A methionine on a helix of the target, next to a phenylalanine, marked the middle of this site. The target was a DNA starvation/stationary phase protection protein from Flavobacterium sp., and the starting design was a 92-residue minibinder.

Target sequence: MEAKIGLPKKDLTKSIDDLTVLLANEMILYVKTRKFHWNISGNSFMELHKLFEQHYNSLAKTADEVAERISALGGNAIGSMKNFLKHGEIEENTKDSNTQKQMLDELLEDHQKTMVQIRKAIDEIGDKSNDVVTEDFLTGILKMHENISWQLRKYTN

Starting design: MLSSSEFSGLSDEELEERIEEVFEELDELAESIEDPEFKKELEEMIASARKLAKQSDDKAEFLEELEYAKYHYQREKRQNERREAARRRKSQ

The binder's third and fourth helices lay against target Phe45 and Met46 and the preceding loop, Ile40 to Ser44. Every structure and effect on binding described here was computed, and none was measured.

The first step combined Leu2Asn, in a loop away from the target, with Glu76Gln, where the fourth-helix glutamate grazed target Ser41. The variant's predicted engagement with the target remained steady. Gln76 formed a hydrogen bond to Ser41 without evident benefit, Asn2 made no lasting contact, and neither was kept.

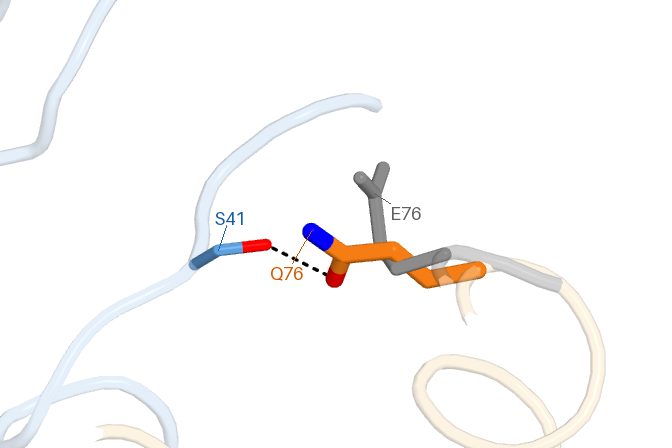
Glu76Gln beside target Ser41, with the old side chain gray, the new one orange and target residues blue. Dashes in these pictures mark polar contacts in a single prediction; the description keeps to bonds found in a majority of the models.

Met1Arg, Glu65Gly, Ala69Gly and His72Phe came next. Met1 lay off the interface. On the fourth helix, Glu65 touched target Met46 and hydrogen-bonded to His49, Ala69 rested on Phe45, and His72 met Phe45 while bonding to Ser41 and the Ile40 backbone. With these in place, predicted binding was far worse, and no reliable pose emerged. Phenylalanine cannot make histidine's side-chain hydrogen bonds and glycines can loosen a helix, but no cause was isolated.

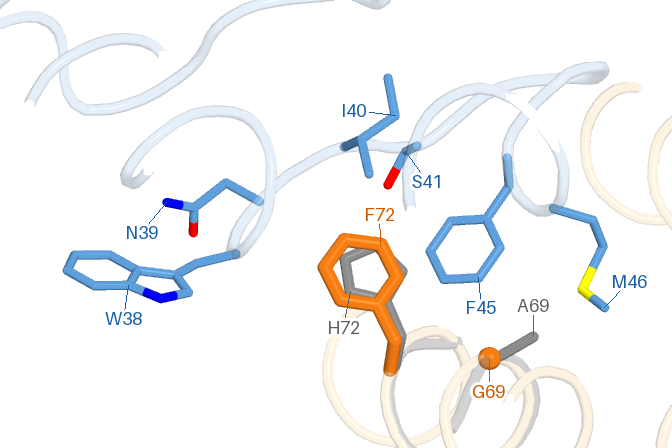
His72Phe and Ala69Gly laid onto the earlier pose, near target Ile40, Ser41 and Phe45.

Another step joined Leu52Tyr, Glu65Thr, Ala69Phe and Arg75Asn. Third-helix Leu52 lay against target Glu47, Glu65 against Met46 and His49, and Ala69 against Phe45, while Arg75 had no regular partner. Modelled binding weakened sharply, and the binder could not be placed with confidence. Aromatic rings at 52 and 69 may have crowded the interface.

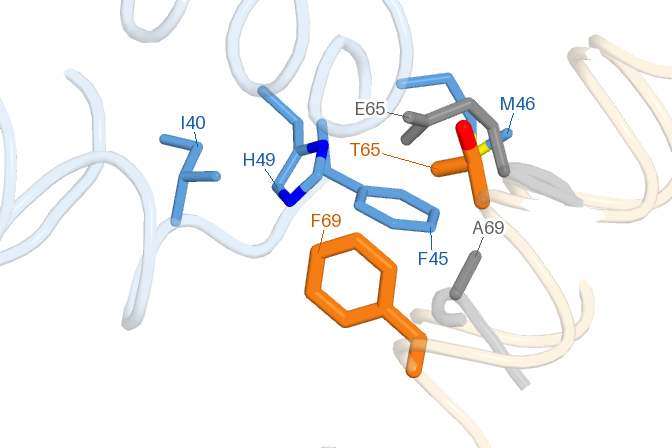
Ala69Phe and Glu65Thr near target Phe45, Met46 and His49.

Ser48Asn changed a third-helix serine that only brushed target Asn43 and Glu47. It left a stronger predicted binder. Asn48 hydrogen-bonded to the Asn43 backbone, its longer amide apparently spanning a gap that serine could not. This variant became the parent sequence.

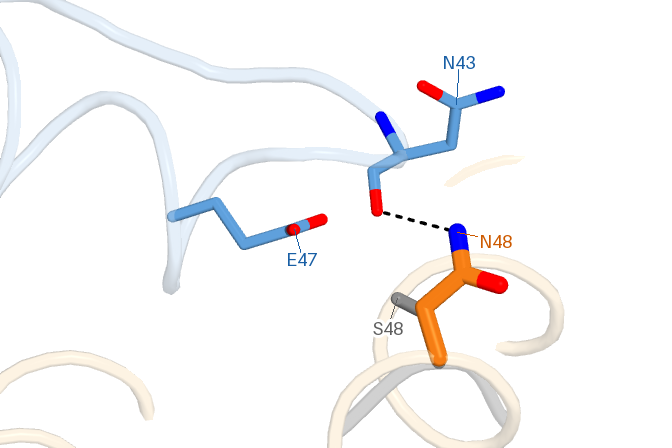
Ser48Asn beside target Asn43 and Glu47.

Leu52Phe replaced the leucine lying against target Glu47. The variant was expected to grip less firmly than the parent sequence. Phe52 touched Met46 as well as Glu47, but the rigid ring probably fitted the space less comfortably. Leucine stayed.

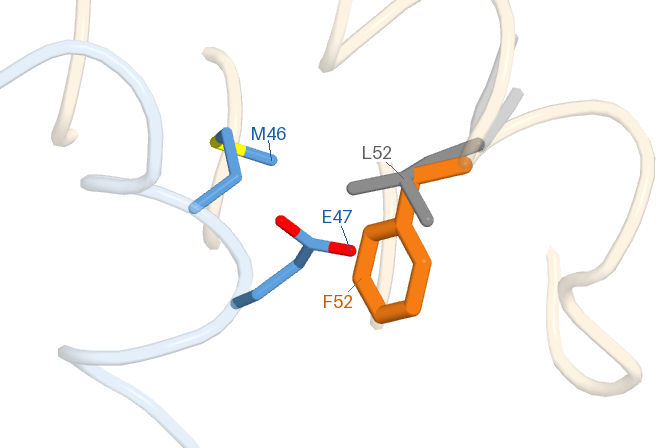
Leu52Phe beside target Met46 and Glu47.

Ala69Met and Glu76Arg altered the alanine on target Phe45 and the glutamate at the edge of Ser41. The pair was predicted to be highly detrimental, leaving no dependable pose. As with the earlier phenylalanine, a large side chain at 69 may have held the helix off Phe45, although the charge reversal at 76 could have contributed.

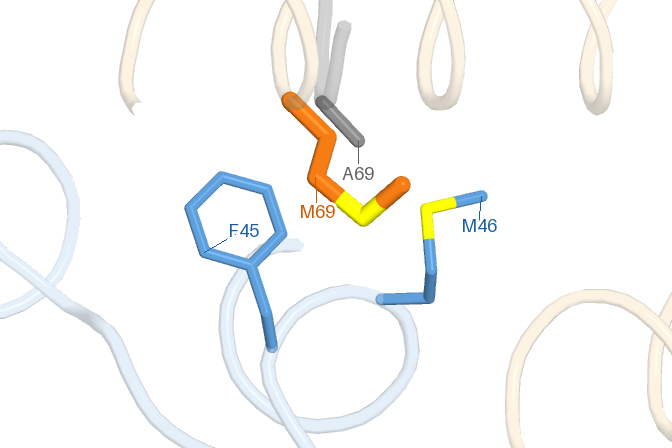
Ala69Met near target Phe45 and Met46.

Tyr73Ile replaced a fourth-helix tyrosine that touched target Phe45 and hydrogen-bonded to the Gly42 backbone. Predicted engagement faded. Ile73 made no lasting contact, and the bonds from binder Glu41 to Gly42 and binder His72 to Ser41 also disappeared, although binder Glu44 gained one to Asn43. Tyrosine's reach and hydroxyl seemed to help secure the target loop, and it was retained.

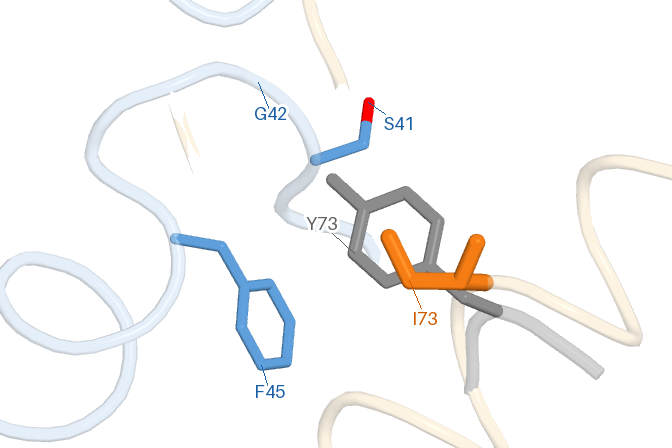
Tyr73Ile near target Ser41, Gly42 and Phe45.

Glu65Ile replaced a glutamate that hydrogen-bonded to target His49 and sat near the like-charged Glu53. With isoleucine there, the binder plausibly bound better in the prediction. Ile65 nestled against Phe45, Met46 and His49, while binder Tyr68 gained a bond to the Trp38 backbone and binder Met45 reached Gly42. Covering the hydrophobic patch and removing the repulsion probably outweighed the lost hydrogen bond. Ile65 joined the parent sequence.

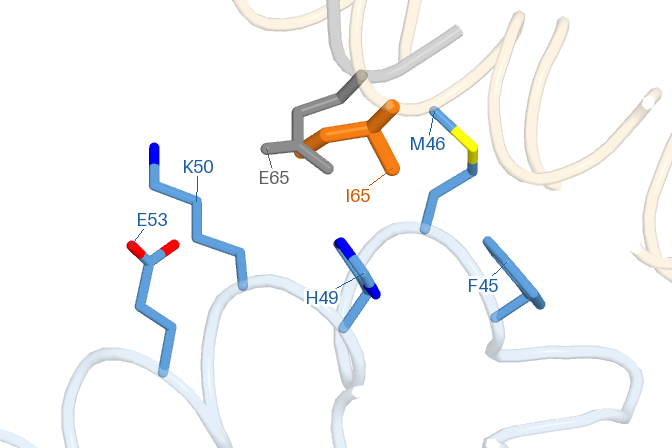
Glu65Ile among target Phe45, Met46, His49, Lys50 and Glu53.

Glu44His, Leu52Ile, Leu66Lys and Tyr68Leu were made together. Glu44 skimmed target Asn43, both leucines touched Met46, with Leu52 also on Glu47, and Tyr68 covered Phe45 and His49 while bonding to the Trp38 backbone. Computed binding fell steeply, with no trustworthy pose. A charge against Met46 and the loss of the tyrosine were both plausible causes.

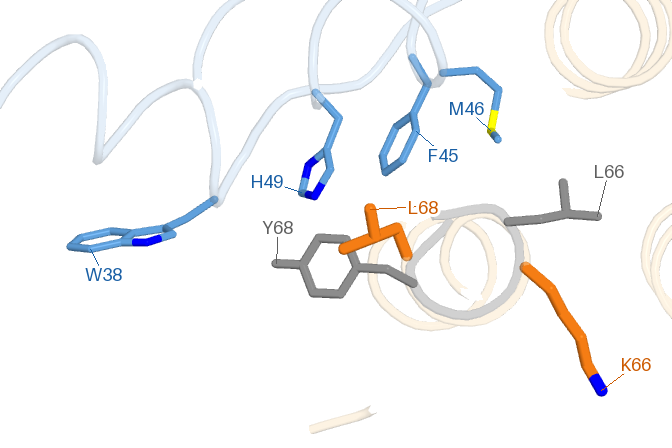
Tyr68Leu and Leu66Lys laid onto the earlier pose, near target Trp38, Phe45, Met46 and His49.

Glu41Ile changed a third-helix glutamate that lay on target Gly42 and hydrogen-bonded to its backbone and to Ser41. It left a weaker predicted binder. Ile41 still touched Gly42 but made neither bond. Nearby contacts shifted both ways, the losses including a bond from binder Asn48 to Glu47. A nonpolar side chain seemed ill suited to this polar loop, and it was dropped.

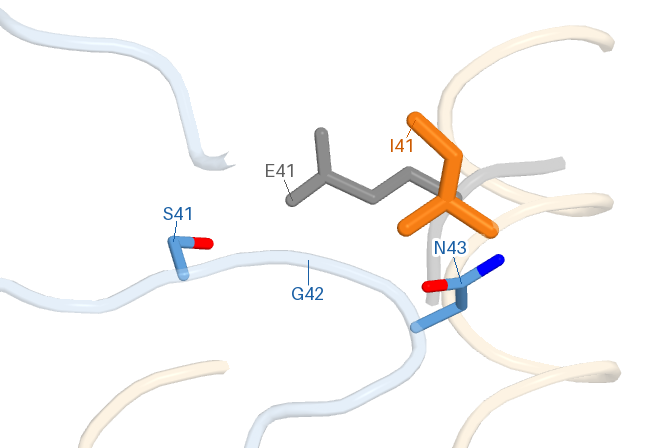
Glu41Ile beside target Ser41, Gly42 and Asn43.

Glu24Ala, on the second helix, and Asn80Ser, on the fourth, changed residues with no regular target contact. The variant was expected to grip about as firmly as the parent sequence. The new side chains also stayed clear of the target, and the pair was not adopted.

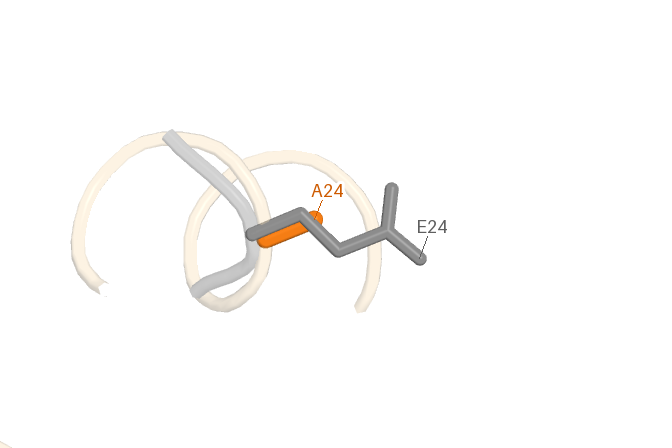
Glu24Ala, with no target residue close enough to draw.

Glu41Asp, Glu44Ala, Glu61Asp and Ala69Gly each shortened a side chain. Glu41 bonded to target Ser41 and Gly42, Glu44 skimmed Asn43, Glu61 formed a salt bridge with Lys50, and Ala69 rested on Phe45. The set was predicted to be roughly neutral. Asp61 preserved the salt bridge, while the other new residues made only glancing contact. Binder Ile65 reached Lys50 and binder His72 left Phe45, so gains and losses may have cancelled. The parent sequence stood.

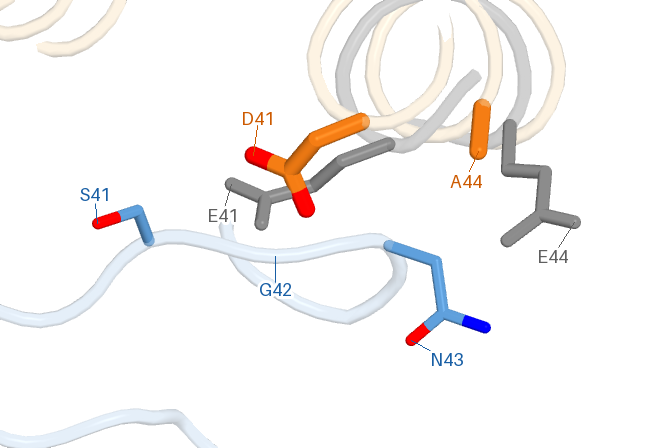
Glu41Asp and Glu44Ala beside target Ser41, Gly42 and Asn43.

Ala49Val, Leu52Ile and Leu66Met, all at residues touching target Met46, were combined with His72Phe, at the histidine bonded to Ile40 and Ser41. Predicted engagement dropped greatly, and no pose was convincing. His72Phe and Leu52Ile had each appeared in an earlier collapse, but neither was tested alone. Reshaping the surface around Met46 or losing the histidine's bonds could have been responsible.

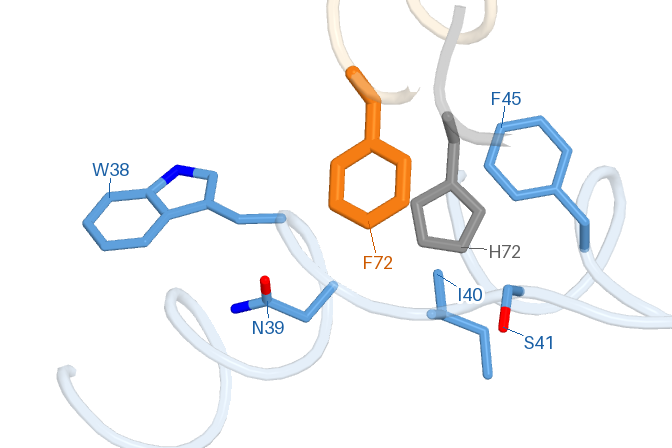
His72Phe near target Asn39, Ile40, Ser41 and Phe45.

Tyr71Arg changed a fourth-helix residue without a steady partner on the target. With arginine in place, modelled binding was about the same. Arg71 found no partner either, suggesting that this position lay outside the binding face, and it was not kept.

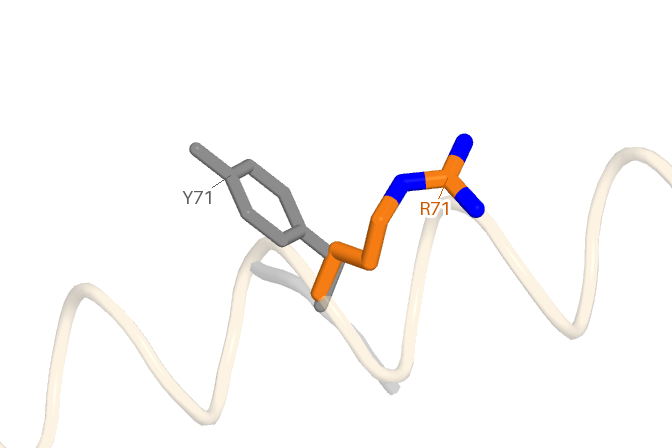
Tyr71Arg, with no target residue close enough to draw.

Leu52Trp replaced the leucine that now touched both target Met46 and Glu47. Predicted binding weakened. Trp52 extended to Lys50 as well, but binder Asn48 lost its bond to Glu47. As with phenylalanine, wider contact brought no benefit, probably because the ring disturbed the local fit. Leucine stayed again.

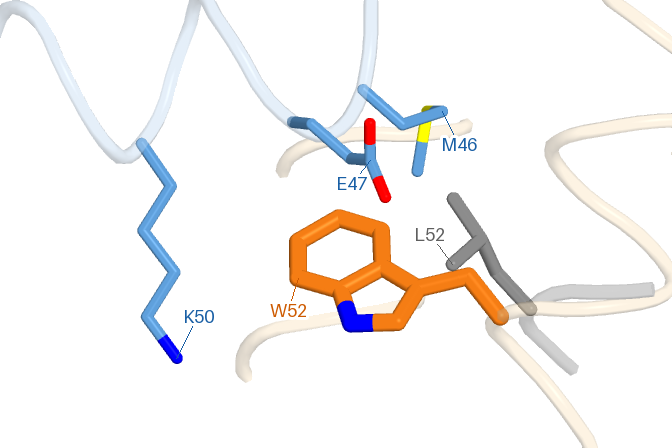
Leu52Trp beside target Met46, Glu47 and Lys50.

Glu41Asn, Glu44Ala, Glu76Leu and Asn80Ser formed the next step. Glu41 bonded to target Ser41 and Gly42, Glu44 skimmed Asn43, and the other two had no steady contact. Together they left a stronger predicted binder. Asn41 kept the Gly42 backbone bond, Ala44 settled against Asn43, Leu76 grazed Ser41, and Ser80 remained free. Binder Tyr73 gained contact with Ser41 as binder His72 lost its bond there. Less negative charge around the loop may have helped, though no single replacement could be credited. All four entered the parent sequence.

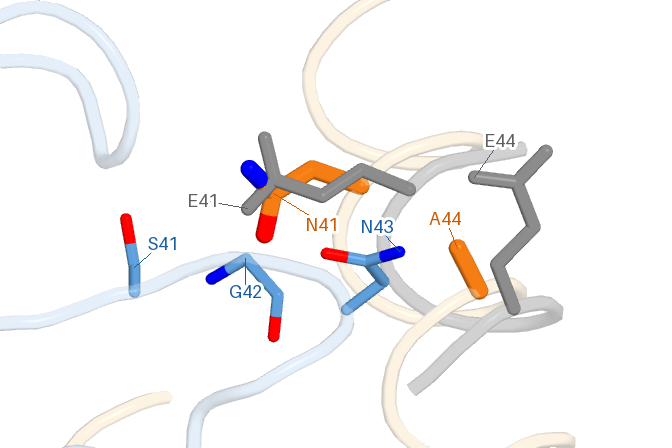
Glu41Asn and Glu44Ala beside target Ser41, Gly42 and Asn43.

Ala44Gln, Ala49Asp, Leu66Trp and Leu76Tyr followed. Ala44 lay on target Asn43, Ala49 and Leu66 on Met46, and Leu76 at the edge of Ser41. The variant was expected to grip far less firmly, and its position was unresolved. A carboxylate and a bulky ring beside Met46 were likely, though unseparated, causes.

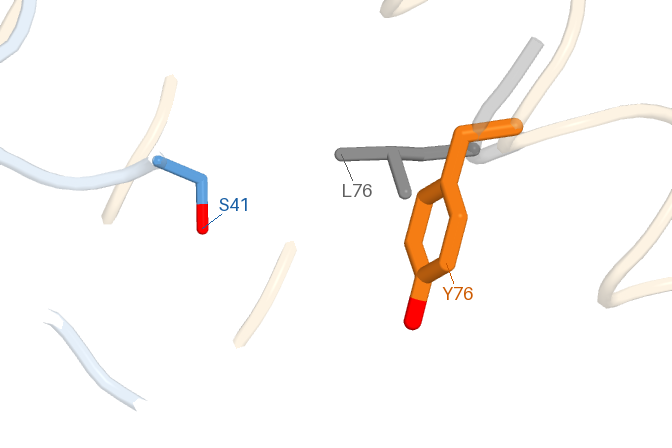
Leu76Tyr laid onto the earlier pose, near target Ser41.

Phe38Leu, on the third helix and off the interface, was paired with Ala69Gly, at the alanine on target Phe45. The pair was predicted to be beneficial, and both were kept. Leu38 made no steady contact and Gly69 only brushed Phe45, so the contacts did not explain the gain. Glycine had also appeared in a collapsed variant and a neutral one, leaving its own contribution uncertain.

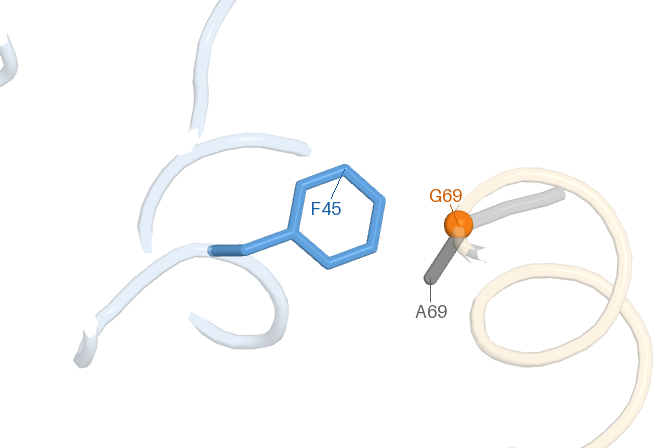
Ala69Gly beside target Phe45.

That variant was the best overall, with a confidently modelled interface and far better predicted binding than the start. It carried Phe38Leu, Glu41Asn, Glu44Ala, Ser48Asn, Glu65Ile, Ala69Gly, Glu76Leu and Asn80Ser.

Final design: MLSSSEFSGLSDEELEERIEEVFEELDELAESIEDPELKKNLEAMIANARKLAKQSDDKAEFLEILEYGKYHYQRLKRQSERREAARRRKSQ

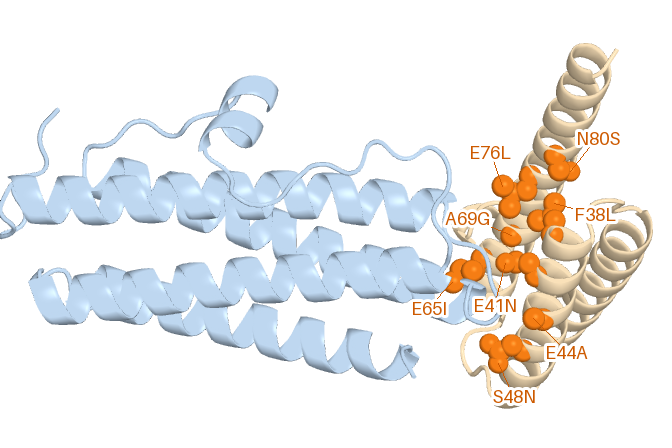
The final complex, with the target pale blue, the binder pale orange and side chains that differ from the start as orange spheres.

The predictions favored a close hydrophobic fit around target Phe45 and Met46, formed by binder Met45, Ala49, Leu52, Phe62, Ile65, Leu66 and Tyr68, with alanine or glycine at 69. Along the target loop they favored polar partners for the backbone: binder Asn41 and Tyr73 for Gly42, Asn48 for Asn43, and His72 for Asn39 and Ile40. Binder Tyr68 also bonded to the Trp38 backbone, and an acidic residue at 61 paired with target Lys50. Single replacements gave the clearest evidence, supporting asparagine at 48 and isoleucine over glutamate at 65, and arguing against large rings at 52 and isoleucine at 41 or 73. Combined replacements suggested, less securely, avoiding bulk at 69, charge or bulk against Met46, and phenylalanine at 72.